# Designing a minibinder against DNA polymerase III subunit psi

The target, from the Aliagarivorans psi subunit: MISRQAKDYLKAMNIDIWLERRPAQLCPDVPLVVLSDAPLNARQQQLADRLTVVLGGAEKATVVAPARLSKDFPGWVLSVDAAQGADTRPKLLCASVDEMLEKVEAKRRVWAQLCQS

The starting binder, 63 residues long: QEDEEEIIKEVQDLGDELLEDPDKFEKGVKKILNKVKNEEVKKKVKKLLKKLIKFIKVFSKKK

In silico complex, binder last:
């Protein structure tokens, strides 16, 4: 019996429930987002900034924590390391920033993806 | 239509080569553009080549 009255109060406080269901999710108006839980180092930041320019963005990369990027974000997504690249997003670049810094083959994979778009 | 797809593949292959040796960019660009006669294809190819030079510069030590 207590549950019915509690349900009514929760419905009246729909704003609080709504706020819990929707933590601050970002959908930036940019062609590329870099996913990282930590600040980028100088080499990572430079690559990310330059790649953002390639995709038509500003001179600075947009960096977002993976948990804070909206699943509805329509642009390209770039992981900072390969572990974060397991995301199932439809426009995930097929190499991470760290892989591109270290391997020519990773650069080629990304270039091939960009040619298809 | 067939020429367009072949030219785009040549730009893709040029990018793969330049990631190893970027000094040949100007020669590779001229070779591709000299093959293109159709103005619509040429516009698309120029856009892709502009993207290519920016992509190669991502990995350049120069600012």
């Amino acid at each position: 019996m207590i549950s019915r009255q509690a349900k009514d109060y929760l419905k009246a406080m729909n704003i609080d429930i709504w706020l819990e269901r929707r933590p601050a999710q970002l959908c930036p108006d940019v062609p590329l987002v870099v996913l990282s839980d930590a600040p980028l180092n100088a080499r990572q930041q430079q690559l990310a900034d330059r790649l953002t320019v390639v995709l038509g963005g500003a001179e600075k990369a947009t960096v977002v924590a993976p948990a804070r990027l909206s699943k509805d974000f329509p642009g390209w997504v770039l992981s900072v390391d390969a572990a974060q690249g397991a995301d199932t997003r439809p426009k995930l670049l097929c190499a991470s920033v760290d892989e591109m810094l270290e391997k020519v083959e990773a650069k080629r994979r990304v270039w091939a993806q960009l040619c298809q778009s | 239509q067939e020429d367009e797809e072949e030219i785009i593949k040549e730009v893709q292959d040029l990018g793969d080569e330049l990631l190893e040796d970027p000094d040949k960019f100007e020669k590779g660009v001229k070779k591709i553009l000299n093959k293109v006669k159709n103005e619509e294809v040429k516009k698309k190819v120029k856009k892709l080549l502009k993207k290519l030079i920016k992509f190669i510069k991502v990995f350049s030590k120069k600012k």

The site was a helical surface formed by two stretches of the target, L47 to V54 and M100 to Q116. It combined nonpolar residues, including L51, W111 and C115, with the basic R50, K107 and R108. The binder met it with helix 1, helix 3 and its C-terminal loop. Every structure and binding effect described here was computed, not measured.

## 1. L to I at position 52

Binder L52, in helix 3, rested against target W111. Predicted affinity was severely compromised. Isoleucine still reached W111, but binder L48 lost target C115, binder K51 lost W111, and binder D16 lost a backbone hydrogen bond to target R108. Branching closer to the backbone probably disturbed the surrounding fit.

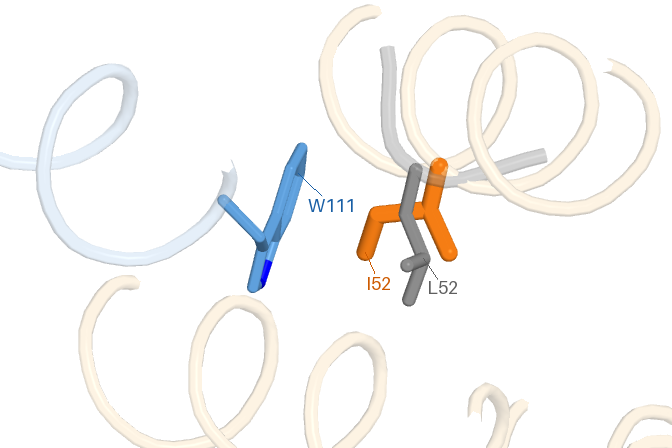
L to I at position 52, with the old side chain gray, the new one orange and target W111 blue. Dashes in these pictures mark polar contacts in a single prediction; the text counts only contacts that most of the models share.

## 2. G to N at position 15, V to I at position 58

Binder G15, in helix 1, grazed target W111, while binder V58, in helix 3, lay against target L47 and R50. The computed effect on binding was strongly detrimental. No reliable pose emerged, and either enlargement might have crowded the interface.

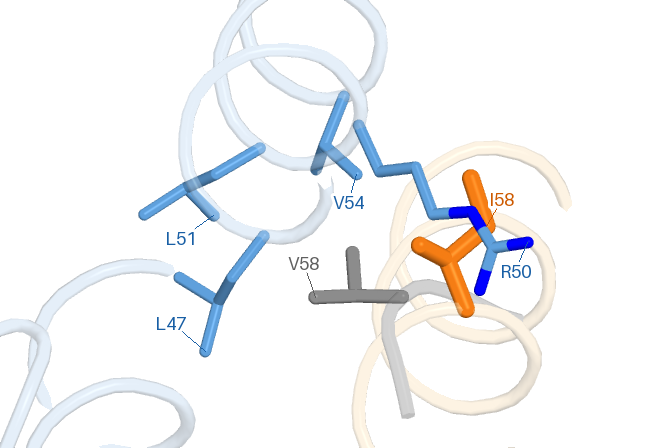
V to I at position 58, overlaid on the earlier pose, with target L47, R50, L51 and V54.

## 3. L to I at position 52, S to A at position 60

Binder L52 touched target W111, and binder S60, in the loop, shared a backbone hydrogen bond with target R50. The pair appeared very damaging to predicted binding. The binder could not be placed with confidence. Isoleucine 52 had been costly alone, so the alanine's role stayed unknown.

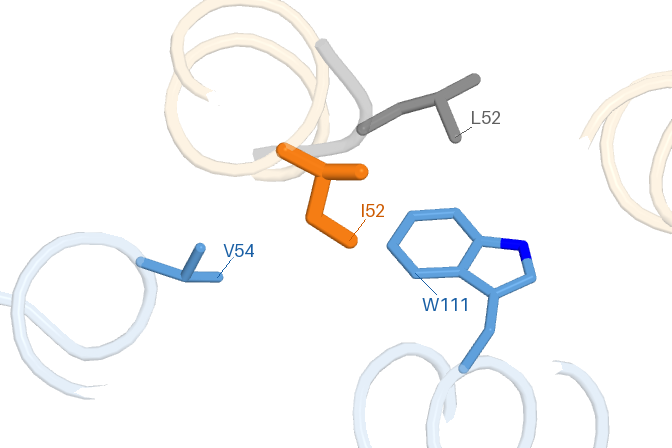
L to I at position 52, overlaid on the earlier pose, with target V54 and W111.

## 4. L to D at position 19

Binder L19, in helix 1, lay along target K107 and R108. Relative to the starting design, this substitution greatly weakened the modelled association, leaving no dependable pose. An acid might seem suited to two basic neighbours, but the leucine probably served to cover their hydrocarbon stems.

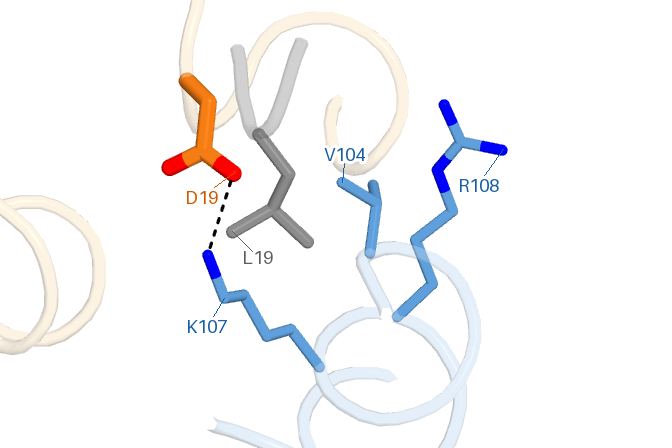
L to D at position 19, with target V104, K107 and R108.

## 5. V to T at position 58

Binder V58 contacted target L47 and R50, with a backbone hydrogen bond to the latter. The candidate was predicted to grip more tightly and became the best design so far. Threonine kept those contacts and added target L51. Elsewhere, binder Q12 gained a hydrogen bond to target Q116, and binder K51 reached target V54. A hydroxyl on a valine-sized side chain may have suited this partly polar spot.

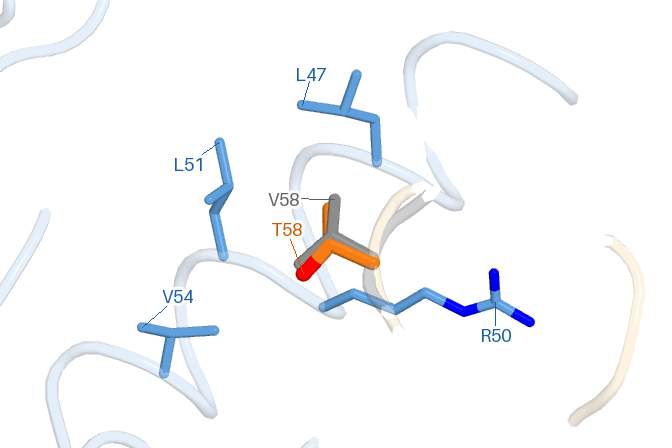
V to T at position 58, with target L47, R50, L51 and V54.

## 6. Q to N at position 12

Binder Q12, in helix 1, touched target A112 and C115, with a hydrogen bond to target Q116 and a backbone one to W111. Predicted affinity fell sharply, and the pose became uncertain. Asparagine, one methylene shorter, probably offered too little reach and nonpolar surface.

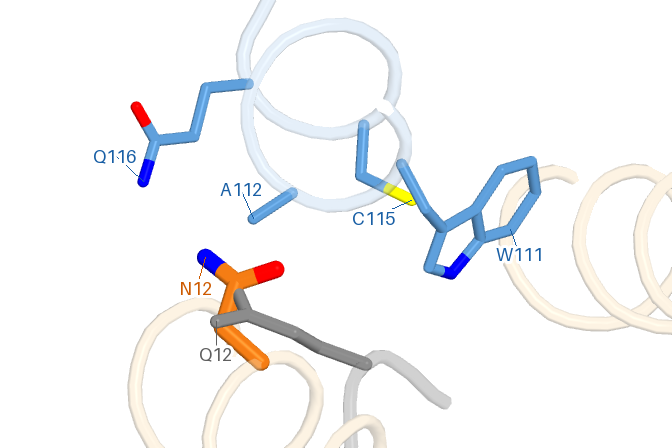
Q to N at position 12, with target W111, A112, C115 and Q116.

## 7. D to N at position 16

Binder D16, in helix 1, leaned on target R108. The computed effect on binding was favorable, and the substitution was carried forward. Asparagine leaned on the same arginine, so the contacts did not explain why removing the charge helped.

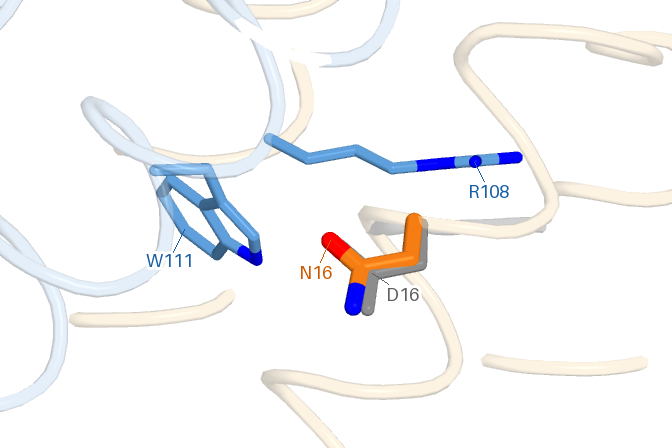
D to N at position 16, with target R108 and W111.

## 8. I to V at position 53, K to S at position 61

Neither binder I53, in helix 3, nor K61, in the loop, had a lasting target contact. Together the substitutions appeared inconsequential for predicted binding. Binder E20 picked up target V104, but the new residues remained unengaged, which probably explained the tolerance.

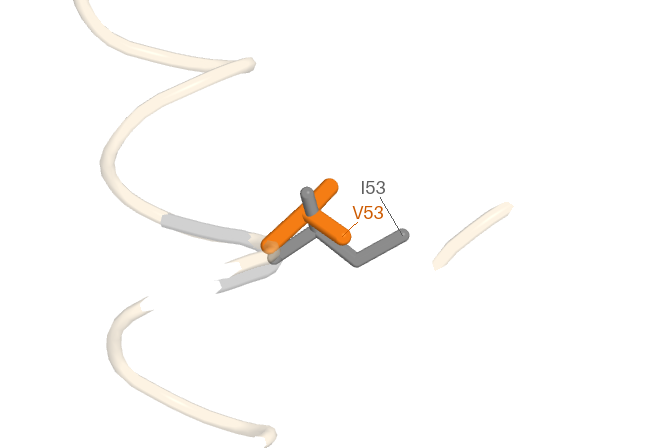
I to V at position 53, with no target residue near enough to draw.

## 9. K to N at position 62

Binder K62, in the loop, shared a backbone hydrogen bond with target R50. Relative to the best design so far, the modelled association was essentially unchanged. Asparagine lost the bond, suggesting that it had contributed little.

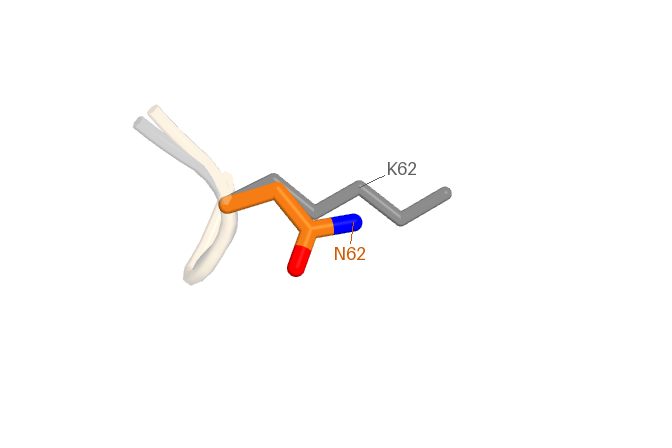
K to N at position 62, with no target residue near enough to draw.

## 10. T to W at position 58

Binder T58 sat among target L47, R50 and L51. The candidate was expected to grip more loosely. Of those three, tryptophan kept only R50. Binder F55 traded target V110 and L114 for M100, binder F59 gained target R50 and L51, and binder K57 lost its backbone hydrogen bond to R50. The large ring probably displaced this end of helix 3.

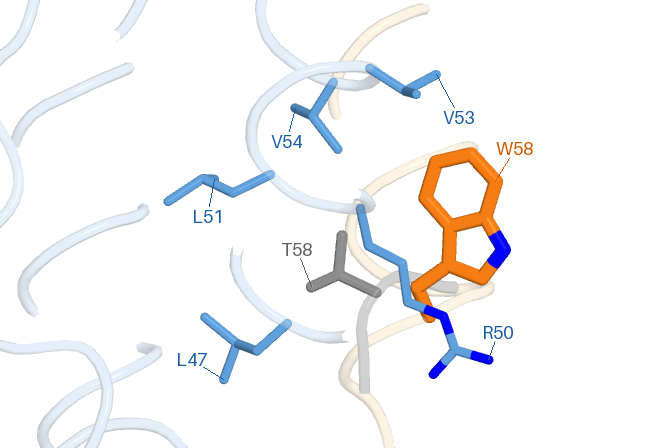
T to W at position 58, with target L47, R50, L51, V53 and V54.

## 11. L to W at position 19

Binder L19 lay against target K107 and R108. Predicted affinity was badly compromised, with no trustworthy pose. Taken with the aspartate result, this suggested a need for both nonpolar character and moderate size.

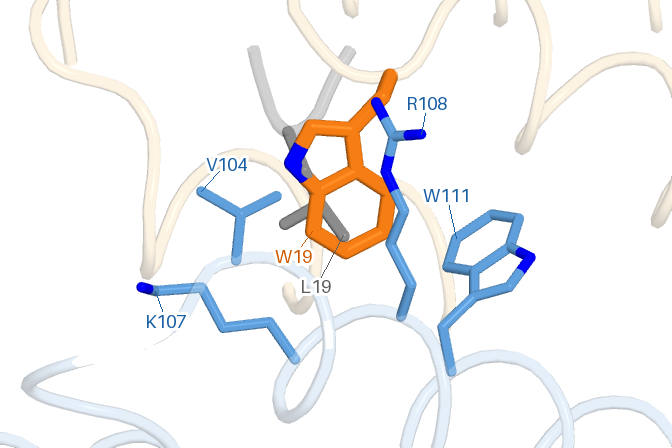
L to W at position 19, with target V104, K107, R108 and W111.

## 12. Q to I at position 12, E to V at position 20

Binder Q12 contacted target W111, A112 and C115, while binder E20, further along helix 1, formed a salt bridge with target R108. The predicted effect on binding was favorable, and both substitutions were kept. Isoleucine covered target A112, C115 and Q116, without glutamine's backbone hydrogen bond to W111. Valine only brushed target V104 and R108, and binder L48 left W111. Better nonpolar packing may have outweighed the lost salt bridge, but neither substitution was tested alone.

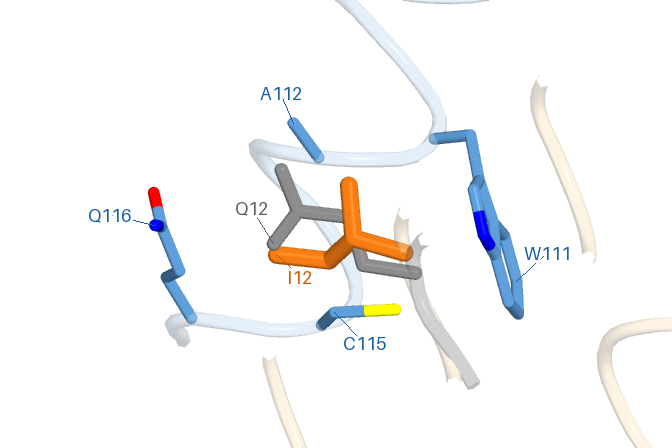
Q to I at position 12, with target W111, A112, C115 and Q116.

## 13. L to I at positions 48 and 52

In helix 3, binder L48 touched target C115 and binder L52 touched target W111. The pair appeared highly detrimental to predicted binding and gave no credible pose. Position 52 could again have accounted for the loss, leaving position 48 unresolved.

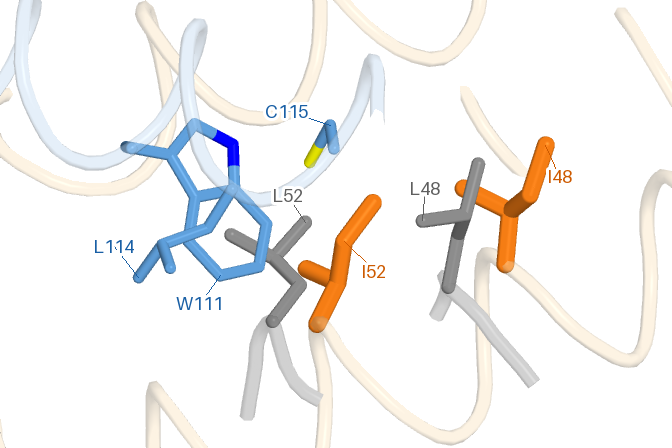
L to I at positions 48 and 52, with target W111, L114 and C115.

## 14. V to P at position 20

Binder V20 made only glancing contact with target V104 and R108. Relative to the best design so far, proline greatly weakened the modelled association. There was no reliable pose to inspect, but proline lacks an amide hydrogen and probably distorted helix 1 beside binder L19.

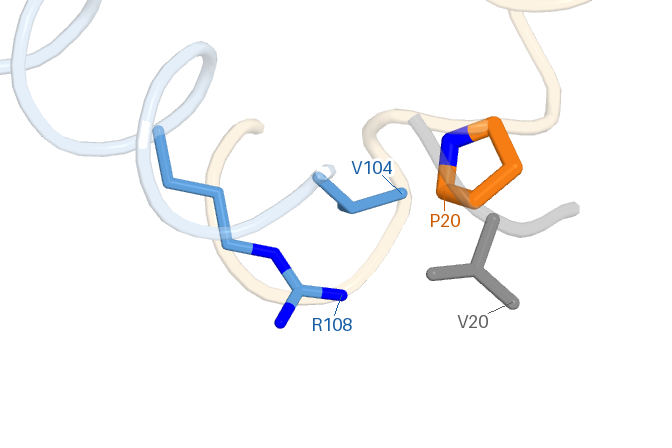
V to P at position 20, with target V104 and R108.

## 15. G to P at position 15

Binder G15 just reached target W111. The candidate was predicted to grip far more loosely. Proline grazed target R108 instead, and that arginine's backbone hydrogen bonding moved from binder N16 to binder I12 and L14. N16 gained a different hydrogen bond to it but stopped packing there, and I12 lost target A112. A kink in helix 1 was a plausible cause.

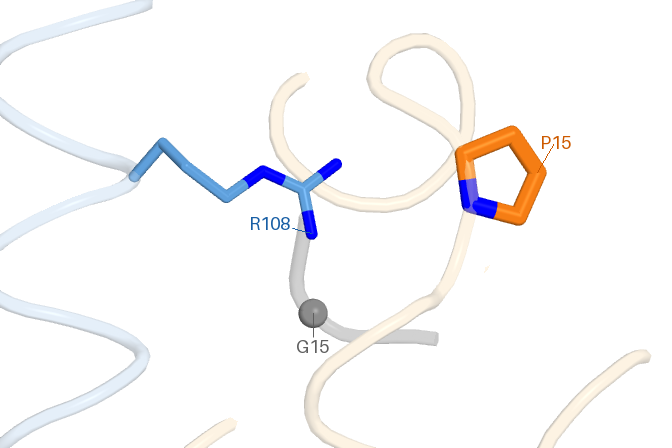
G to P at position 15, with the old binder overlaid on the new pose beside target R108.

## 16. K to N at position 63

The binder's terminal K63 skimmed target R50. Predicted affinity was about the same. Asparagine made no persistent contact, and binder K62 lost its backbone hydrogen bond to R50, again suggesting that the loop's tip mattered little.

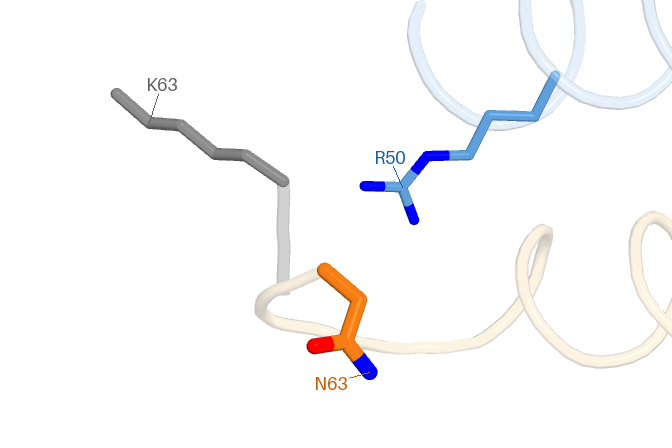
K to N at position 63, with target R50.

## 17. K to M at position 51

Binder K51, in helix 3, lay across target V54 and W111. The computed effect on binding was neutral, and the substitution was not kept. Methionine held both contacts and added target L114. The lysine's hydrocarbon stem had probably supplied most of the useful packing already.

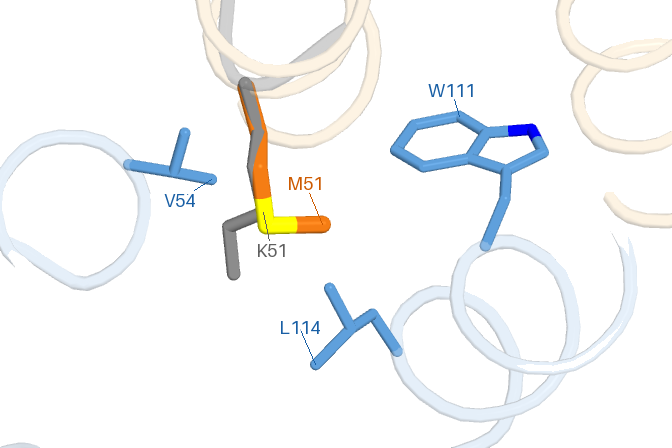
K to M at position 51, with target V54, W111 and L114.

## The best design and what this target wants

The best design overall: QEDEEEIIKEVIDLGNELLVDPDKFEKGVKKILNKVKNEEVKKKVKKLLKKLIKFIKTFSKKK

This was candidate 12, carrying Q to I at position 12, D to N at position 16, E to V at position 20 and V to T at position 58. It was predicted to bind far better than the start, through a confidently modelled interface.

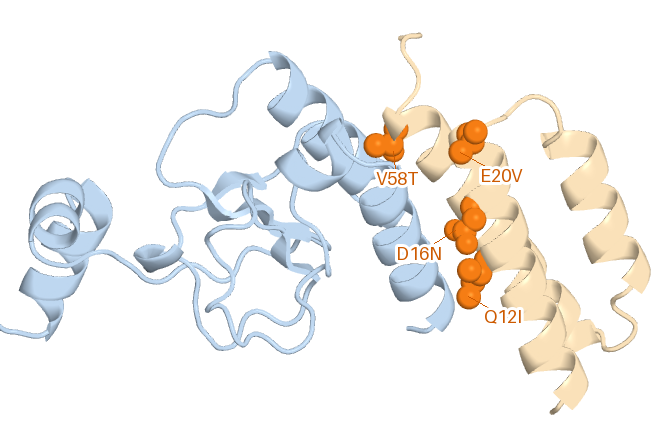
The final complex, with the target pale blue, the binder pale orange and the changed side chains as orange spheres.

On binder helix 1, the predictions favored leucine at 19 against target K107 and R108, and neutral asparagine at 16 beside R108. They also favored isoleucine at 12, over target A112, C115 and Q116, when paired with valine at 20. The basic surface did not appear to need acidic partners at these positions.

On helix 3, they favored leucine at 52 against target W111, a small threonine at 58 among target L47, R50 and L51, and either lysine or methionine at 51. Binder F55 and F59 spread their rings across both stretches of the site, and binder L48 met target C115, although none of these was varied alone. The end of this helix and the loop held target R50 through backbone hydrogen bonds, while binder positions 53 and 61 to 63 tolerated the changes tried.

The predictions argued against giving the binder proline at 15 or 20, asparagine at 12, aspartate or tryptophan at 19, isoleucine at 52, or a bulky ring at 58.